Q: The target is a glyoxalase-like domain-containing protein: MNARIDHLVIAADSLEQGAAWCAATFGVRPAGGGKHAFMGTHNQVMAISSESFPDCYLEVIAIDPDAPAPGRARWFGLDHPALRDALRDSPRLVHAVARTQKIETLCRELDSLALNPGELLAAQRETPYGLLKWRITVRQDGRLECSGALPSLIHWQGEHPCAHLPPTDLSLRQLALRGIPRQAVDVLQLPAVDTDPIDGNVPLDAVQQAPLTATLESPRGRVVLDAWHIGG

The starting minibinder, our first reference, is: GFDVTLMLHGPDGRLRAAAQRYLRPSDPRLSVQLLTLLVELEILSAEGDDPDGVEARVTVSPADPDSEITEPFTLEVRIDPVPDDR

Predicted starting complex, target first:
């Protein structure tokens, strides 16, 4: 109960590409979202809640061409040239975010394991349904730990976004995370998540598995997504 | 209305808080709305006293054709820490 999966992150070259991909892949389009000009990104979101993953959503996120340069590296590794090249071909699952009420404690524990989840960014944005306020871990370089397998941490300081998302026929059924040190798995204690932690001397590159695999149930049937990562 | 992006940086130059808001030409005036937002973000970012203060960058852009401004502008403001000893 230290954290639970909050949302999946699908990177796209544009929101238009991402929405079209969601319709083709799942038969469901994102309905909500907003802008994060301070990161030079914008998103669209849709509910993917299930019994095992309550109040869970899918985020399609892209660099916002109308936003000024943010003056920093964008979150989720969106500035990485290899990812940008891959997004020209197709949107990609890149990450999962975990919510917690203990974000400072979990950050300290991960730091004590020589993992860098990033520093806390306090953020807010207005929606038609009220103000969203949160704190999220973001590295200064925008990169993700463990090739994206180590979730970023988020602390919602008010109503959760799913409170105002319409239900969908898309649901998250399974999530596997691979390549996280066992001690970090023990810190997070993620319910309903299949973990395959690193136990000593087996290098991640010797295992030809994606750092994340998500299984979703949709109107188009079951969909299995392997996450993109550098070298994959 | 106005699109407002607000970013608070600590003395180490790292981003600590940010907001993306749409502000309407209404009561109160834009300047009061911006001040209120800065206070909210400083409280959110600090979780208490910030001994070194913060640097705020506020970008205000016209959000629609009838906005009071015709081009975006950016302000940078130093917000010094205020002791709370009441």
């Amino acid at each position: 109960m230290n954290a639970r999966i909050d949302h999946l992150v699908i990177a796209a070259d544009s929101l238009e590409q991402g929405a079209a991909w969601c319709a083709a892949t799942f038969g469901v389009r994102p309905a909500g979202g907003g802008k994060h000009a301070f990161m030079g990104t914008h998103n669209q979101v849709m509910a993917i809640s299930s019994e095992s993953f309550p109040d869970c959503y899918l985020e399609v996120i892209a660099i916002d061409p109308d936003a000024p340069a943010p003056g920093r590296a964008r979150w989720f590794g969106l500035d990485h040239p290899a990812l940008r090249d891959a997004l020209r071909d197709s949107p990609r699952l890149v990450h999962a975010v975990a919510r917690t009420q203990k974000i400072e404690t979990l950050c300290r524990e991960l730091d004590s394991l020589a993992l860098n989840p990033g520093e806390l960014l306090a953020a807010q944005r207005e929606t038609p349904y009220g103000l969203l306020k949160w704190r999220i871990t973001v590295r200064q370089d925008g990169r993700l730990e463990c090739s994206g397998a180590l979730p970023s941490l988020i602390h919602w300081q008010g109503e959760h976004p799913c409170a105002h998302l319409p239900p969908t026929d898309l649901s998250l059924r399974q999530l596997a995370l691979r390549g996280i040190p066992r001690q970090a798995v023990d810190v997070l204690q993620l319910p309903a998540v299949d973990t395959d932690p690193i136990d000593g001397n087996v290098p991640l590159d010797a295992v030809q598995q994606a750092p994340l695999t998500a299984t979703l149930e949709s109107p188009r049937g079951r969909v299995v997504l392997d996450a993109w990562h550098i070298g994959g | 209305g106005f699109d407002v992006t607000l970013m608070l940086h600590g003395p180490d130059g790292r981003l600590r808080a940010a907001a993306q808001r749409y502000l309407r030409p209404s009561d109160p005036r834009l300047s009061v709305q911006l001040l209120t937002l800065l206070v909210e973000l400083e409280i959110l970012s600090a979780e208490g006293d910030d001994p070194d203060g913060v640097e705020a960058r506020v970008t205000v852009s016209p959000a629609d054709p009838d906005s009071e401004i015709t081009e975006p502008f950016t302000l940078e403001v130093r917000i010094d820490p205020v002791p709370d000893d009441r």

A: Every structure and binding outcome here is a computer model's prediction, not a measurement.

Q: Does binding get worse or better with R14V+Q20F+R21G?

A: Much worse, by the prediction. In the reference, binder Arg14 and Arg21 form salt bridges with target Glu119 and Glu126, while binder Gln20 hydrogen-bonds to the backbone of target Ala37. None of the new side chains can make those bonds, which may explain why the design finds no reliable placement.

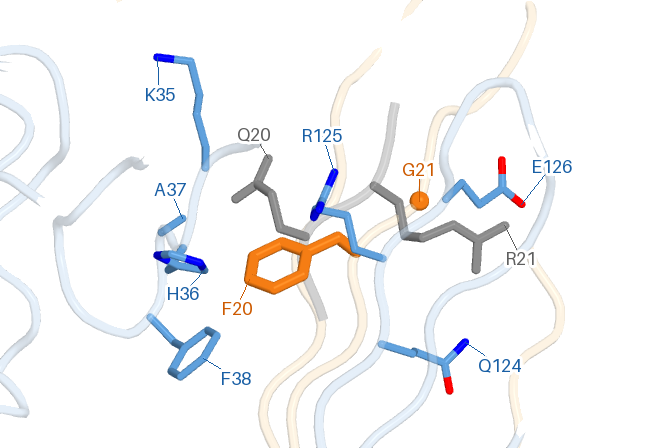
Q20F+R21G near target Ala37, Gln124 and Glu126, with old side chains gray, new ones orange and target residues blue. Throughout, dashed lines are the polar contacts of just the one model drawn; the text counts only contacts that most of the models share.

Q: Does R14N+L15M+A18Y improve binding?

A: No, predicted binding is worse, and the new contacts are uncertain. Binder Ala18 lies against target Phe38 while pairing its backbone with target Ala122 and Gln124, so tyrosine may be too bulky there. The binder also loses Arg14's charge and changes Leu15, which rests on target Leu121.

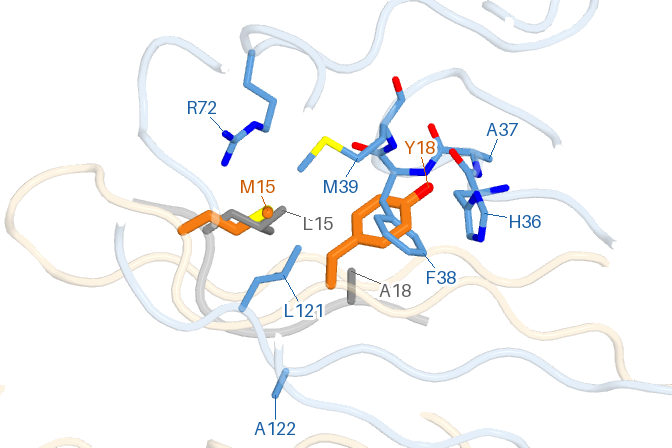
A18Y+L15M overlaid on the reference pose, near target Phe38, Leu121 and Ala122.

Q: Is R16F+Q20L beneficial, detrimental or neutral?

A: Strongly detrimental in the model, with no dependable pose. Binder Arg16 bonds to target Ala122 through its backbone, which phenylalanine could in principle do too. Leucine cannot replace binder Gln20's side-chain bond to target Ala37, a plausible cause, though the two substitutions are not separated.

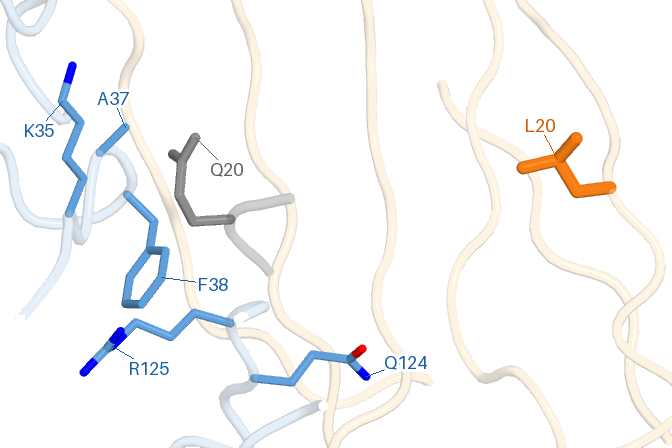
Q20L overlaid on the reference pose, near target Ala37, Phe38 and Gln124.

Q: Does L35M+V82T leave affinity intact?

A: No, predicted affinity drops. Neither Leu35, in a binder loop, nor Val82, in its sixth strand, touches the target consistently, yet the design's placement becomes uncertain. The contacts do not explain this.

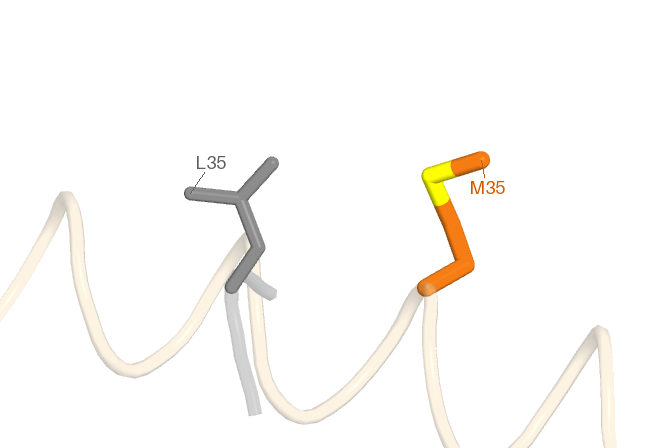
L35M overlaid on the reference pose, with no target residue close enough to show.

Q: Would R21K+E47R count as affinity-maturing?

A: No, it is expected to erode affinity. Binder Glu47 forms a salt bridge with target Arg135 and a hydrogen bond with target Gln157, so reversing its charge may bring repulsion. Lysine keeps the charge of binder Arg21 but may miss its bond to target Gln124. The new pose is too uncertain to check either idea.

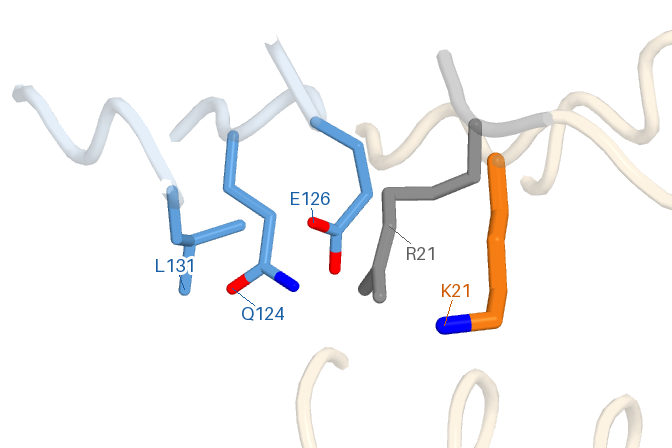
R21K beside target Gln124, Glu126 and Leu131.

Q: Is L15V+A19G+E47L a better binder than the reference?

A: No, it is modelled as far poorer, without a clear binding mode. Binder Leu15 and Ala19 rest on target Leu121 and Gln124, and both get shorter, while binder Glu47 loses the charge that pairs with target Arg135. Glycine may also loosen the binder's second strand.

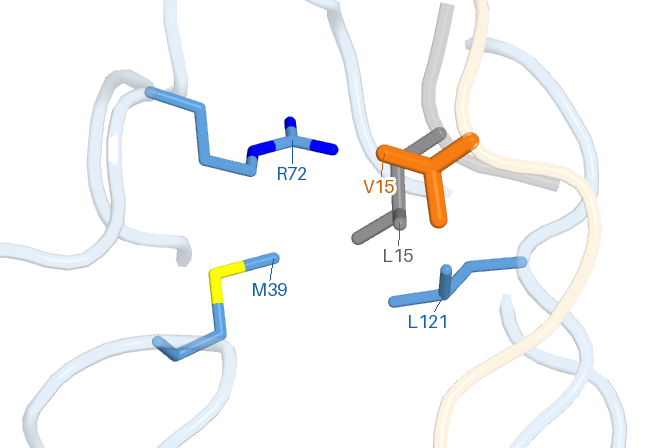
L15V beside target Met39, Arg72 and Leu121.

Q: Is binding worse or better with T5V+H9Y+R16K?

A: Better, the model predicts, and this design becomes the reference. Binder Thr5 touches target Ala37 and Phe38, whereas Val5 touches only Ala37. Binder Lys16 keeps the backbone bond to target Ala122, and neither histidine nor tyrosine at binder position 9 makes a lasting contact. Binder Gln20 gains a hydrogen bond to the backbone of target Lys35, which may help, but no single substitution can take the credit.

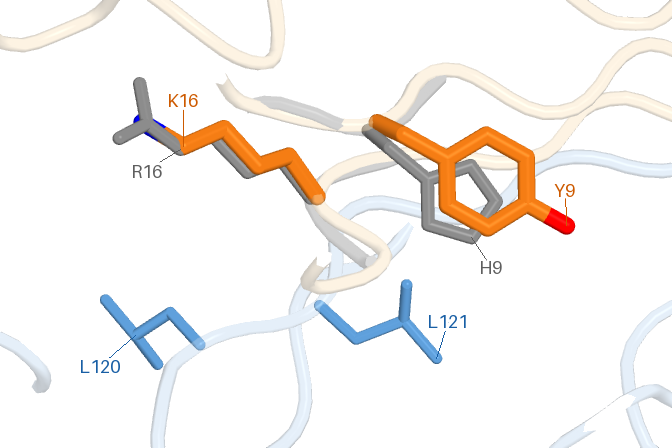
R16K+H9Y with target Leu120 and Leu121.

Q: Does A18E+R21Y improve on this new reference?

A: No, computed binding is much worse, and no trustworthy pose emerges. Replacing binder Ala18 probably pushes a charge against the nonpolar ring of target Phe38. Tyrosine also cannot reproduce the salt bridge from binder Arg21 to target Glu126.

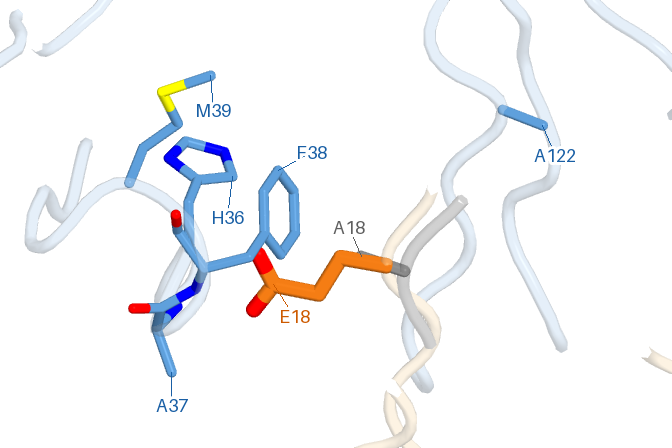
A18E overlaid on the reference pose, near target Phe38 and Ala122.

Q: Which label fits L15S+R21K: beneficial, detrimental or neutral?

A: Detrimental, by a wide predicted margin. Binder Leu15 lies against target Phe38 and Leu121, whereas the small, polar Ser15 touches target Arg72 instead. Binder Lys21 keeps the salt bridge to target Glu126 but loses arginine's contacts with target Gln124 and Leu131, and binder Gln20 loses its backbone bond to target Glu126. Both ends of the binder's second strand seem less well held.

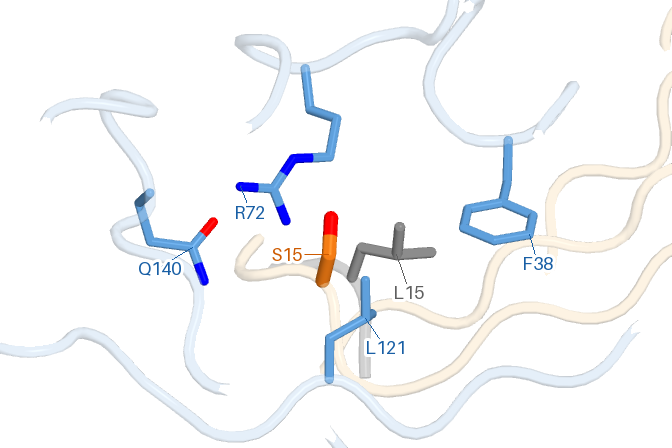
L15S beside target Phe38, Arg72 and Leu121.

Q: Does affinity survive M7A+Q20F+R21Y?

A: No, predicted affinity falls sharply, and the model cannot place the design with confidence. Alanine probably falls short of target Phe38, which binder Met7 reaches. The aromatic replacements remove binder Gln20's amide, which bonds to target Lys35 and Ala37, and binder Arg21's charge.

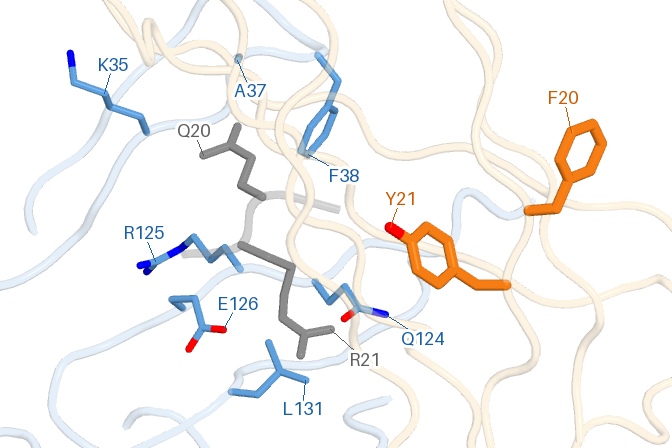
Q20F+R21Y overlaid on the reference pose, near target Lys35, Ala37 and Glu126.

Q: Would L15V+A18S+R21Q mature affinity?

A: No, it erodes modelled affinity severely, leaving the pose unresolved. Binder Leu15 and Ala18 both touch target Phe38, and a shorter valine and a polar serine may cover that ring poorly. Glutamine also gives up the salt bridge between binder Arg21 and target Glu126.

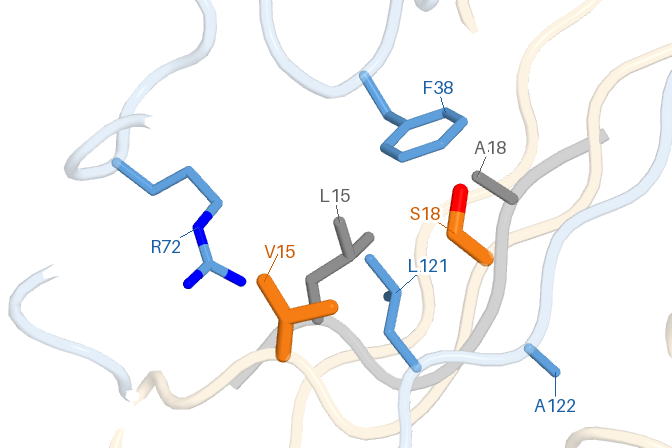
A18S+L15V beside target Phe38, Leu121 and Ala122.

Q: Does M7Q+E40D make a better binder than the reference?

A: No, a far poorer one is predicted. Binder Gln7 still touches target Phe38, as methionine does, and binder Asp40 hydrogen-bonds to target Gln124, where glutamate has no stable contact. However, binder Val5 and Ala17 lose hold of target Ala37 and Ala122, and binder Gln20 loses its backbone bond to target Glu126. New contacts with target Pro68 and Arg72 suggest a shift to a less favorable fit.

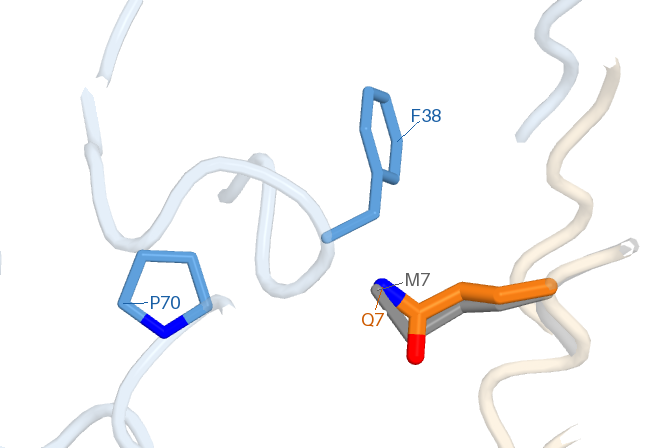
M7Q beside target Phe38 and Pro70.

Q: Does binding get worse or better with R21L+L41V?

A: Better, according to the prediction, so both substitutions enter the reference. Binder Leu21 only grazes target Glu126 and Leu131, without arginine's salt bridge or hydrogen bond, and binder Val41 loses leucine's contact with target Gln124. Meanwhile, binder Lys16 gains a salt bridge to target Glu119, and the backbone of binder Gln33 bonds to target Gln124, though binder Gln20 loses its bond to target Lys35. Smaller side chains may let the interface settle differently, but the contacts explain this only partly.

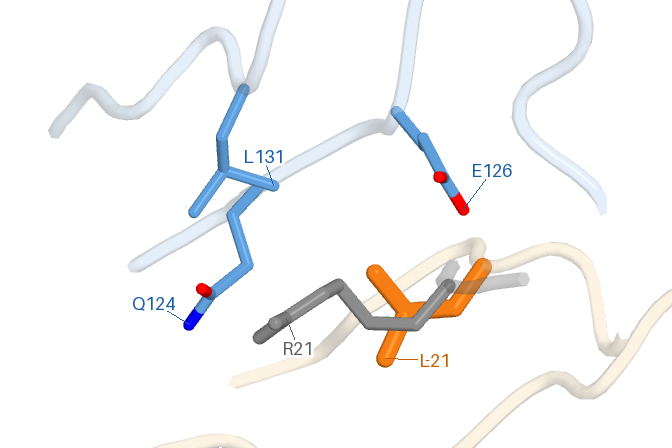
R21L beside target Gln124, Glu126 and Leu131.

Q: Does R14H+L21R improve binding?

A: Yes, predicted binding improves, making this the reference. Binder His14 trades arginine's salt bridge with target Glu119 for a hydrogen bond and close packing, and still touches target Gln140. The restored binder Arg21 bonds to target Gln124 and lies against target Glu126 and Leu131, which leucine only brushes. Binder Gln20 regains its bond to target Lys35 and settles against target His36 and Ala37. Either substitution, or both, could be responsible.

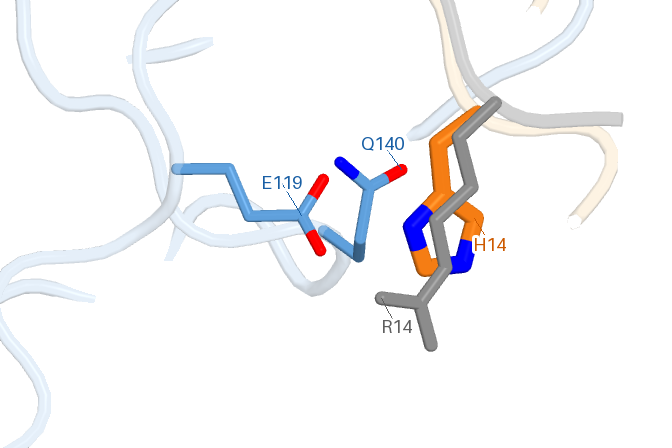
R14H beside target Glu119 and Gln140.

Q: Is H14R+S26D beneficial, detrimental or neutral?

A: Strongly detrimental in the prediction. Binder Arg14 recovers the salt bridge to target Glu119 in place of histidine's hydrogen bond, but binder Gln20 loses the contacts it has just gained. Binder position 26 has no steady target contact as serine or aspartate. This suggests histidine suits position 14 better, although an indirect effect of Asp26 remains possible.

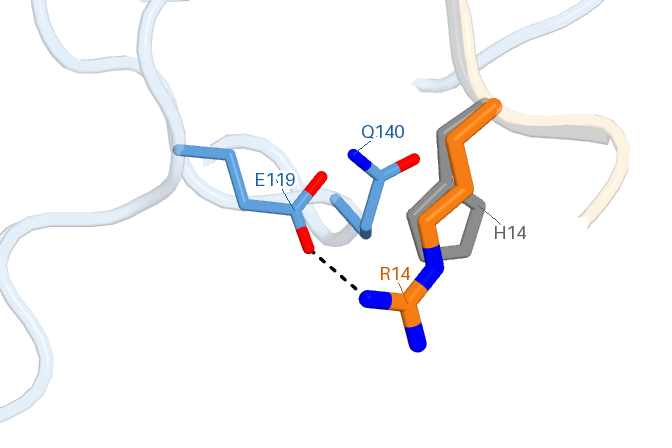
H14R beside target Glu119 and Gln140.

Q: Does Q20F+L34Y leave affinity intact?

A: No, computed affinity drops steeply, with no convincing pose. Binder Gln20 fits among target His36, Ala37, Phe38 and Arg125 and bonds to the target loop's backbone. Phenylalanine lacks the polar group and may crowd the site. Binder Leu34 only skims target Gln124, but a larger tyrosine could contribute too.

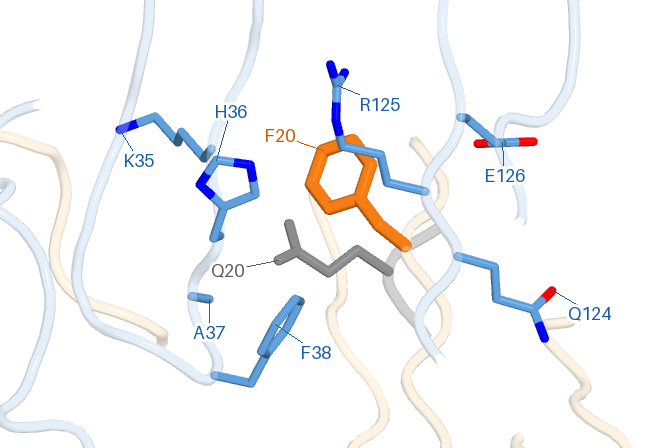
Q20F overlaid on the reference pose, near target His36, Ala37, Phe38 and Arg125.

Q: Which design is best overall?

A: The one produced by R14H+L21R, which is predicted to bind far better than the start, with a confidently modelled interface. Relative to the start, it carries T5V+H9Y+R14H+R16K+L41V.

Its sequence is: GFDVVLMLYGPDGHLKAAAQRYLRPSDPRLSVQLLTLLVEVEILSAEGDDPDGVEARVTVSPADPDSEITEPFTLEVRIDPVPDDR

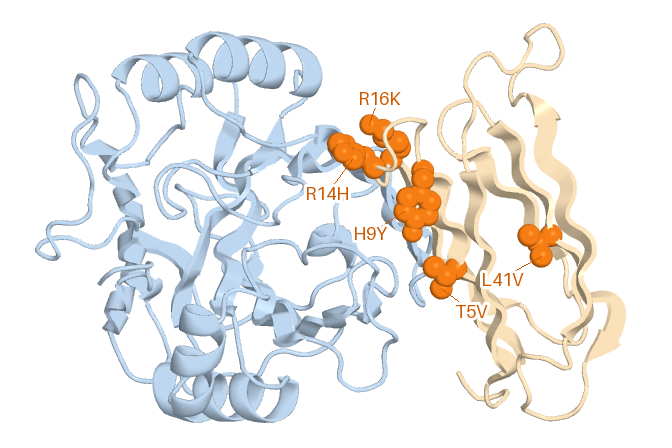
The final complex, with the target pale blue, the binder pale orange and side chains that differ from the start as orange spheres.

Q: What does this target want from a binder?

A: The predictions favor a strand whose backbone pairs with target Ala122 and Gln124, here through binder Lys16, Ala18 and Gln20. Around target Phe38 and Leu121, they favor nonpolar cover from binder Met7, Leu15 and a small Ala18. Binder position 20 appears to need glutamine, whose amide reaches the backbone of target Lys35 and Ala37.

At the edges, the best predicted design meets target Glu119 with binder His14 and Lys16, and target Gln124, Glu126 and Leu131 with binder Arg21, although leucine is tolerated there alongside binder Val41. A salt bridge alone does not guarantee a better prediction.

The designs predicted to bind worse warn against hydrophobic replacements at binder position 20, larger or polar side chains at 18, shorter or polar ones at 7 and 15, and loss of the acid at 47. Because the substitutions always come in groups, each of these preferences is an inference.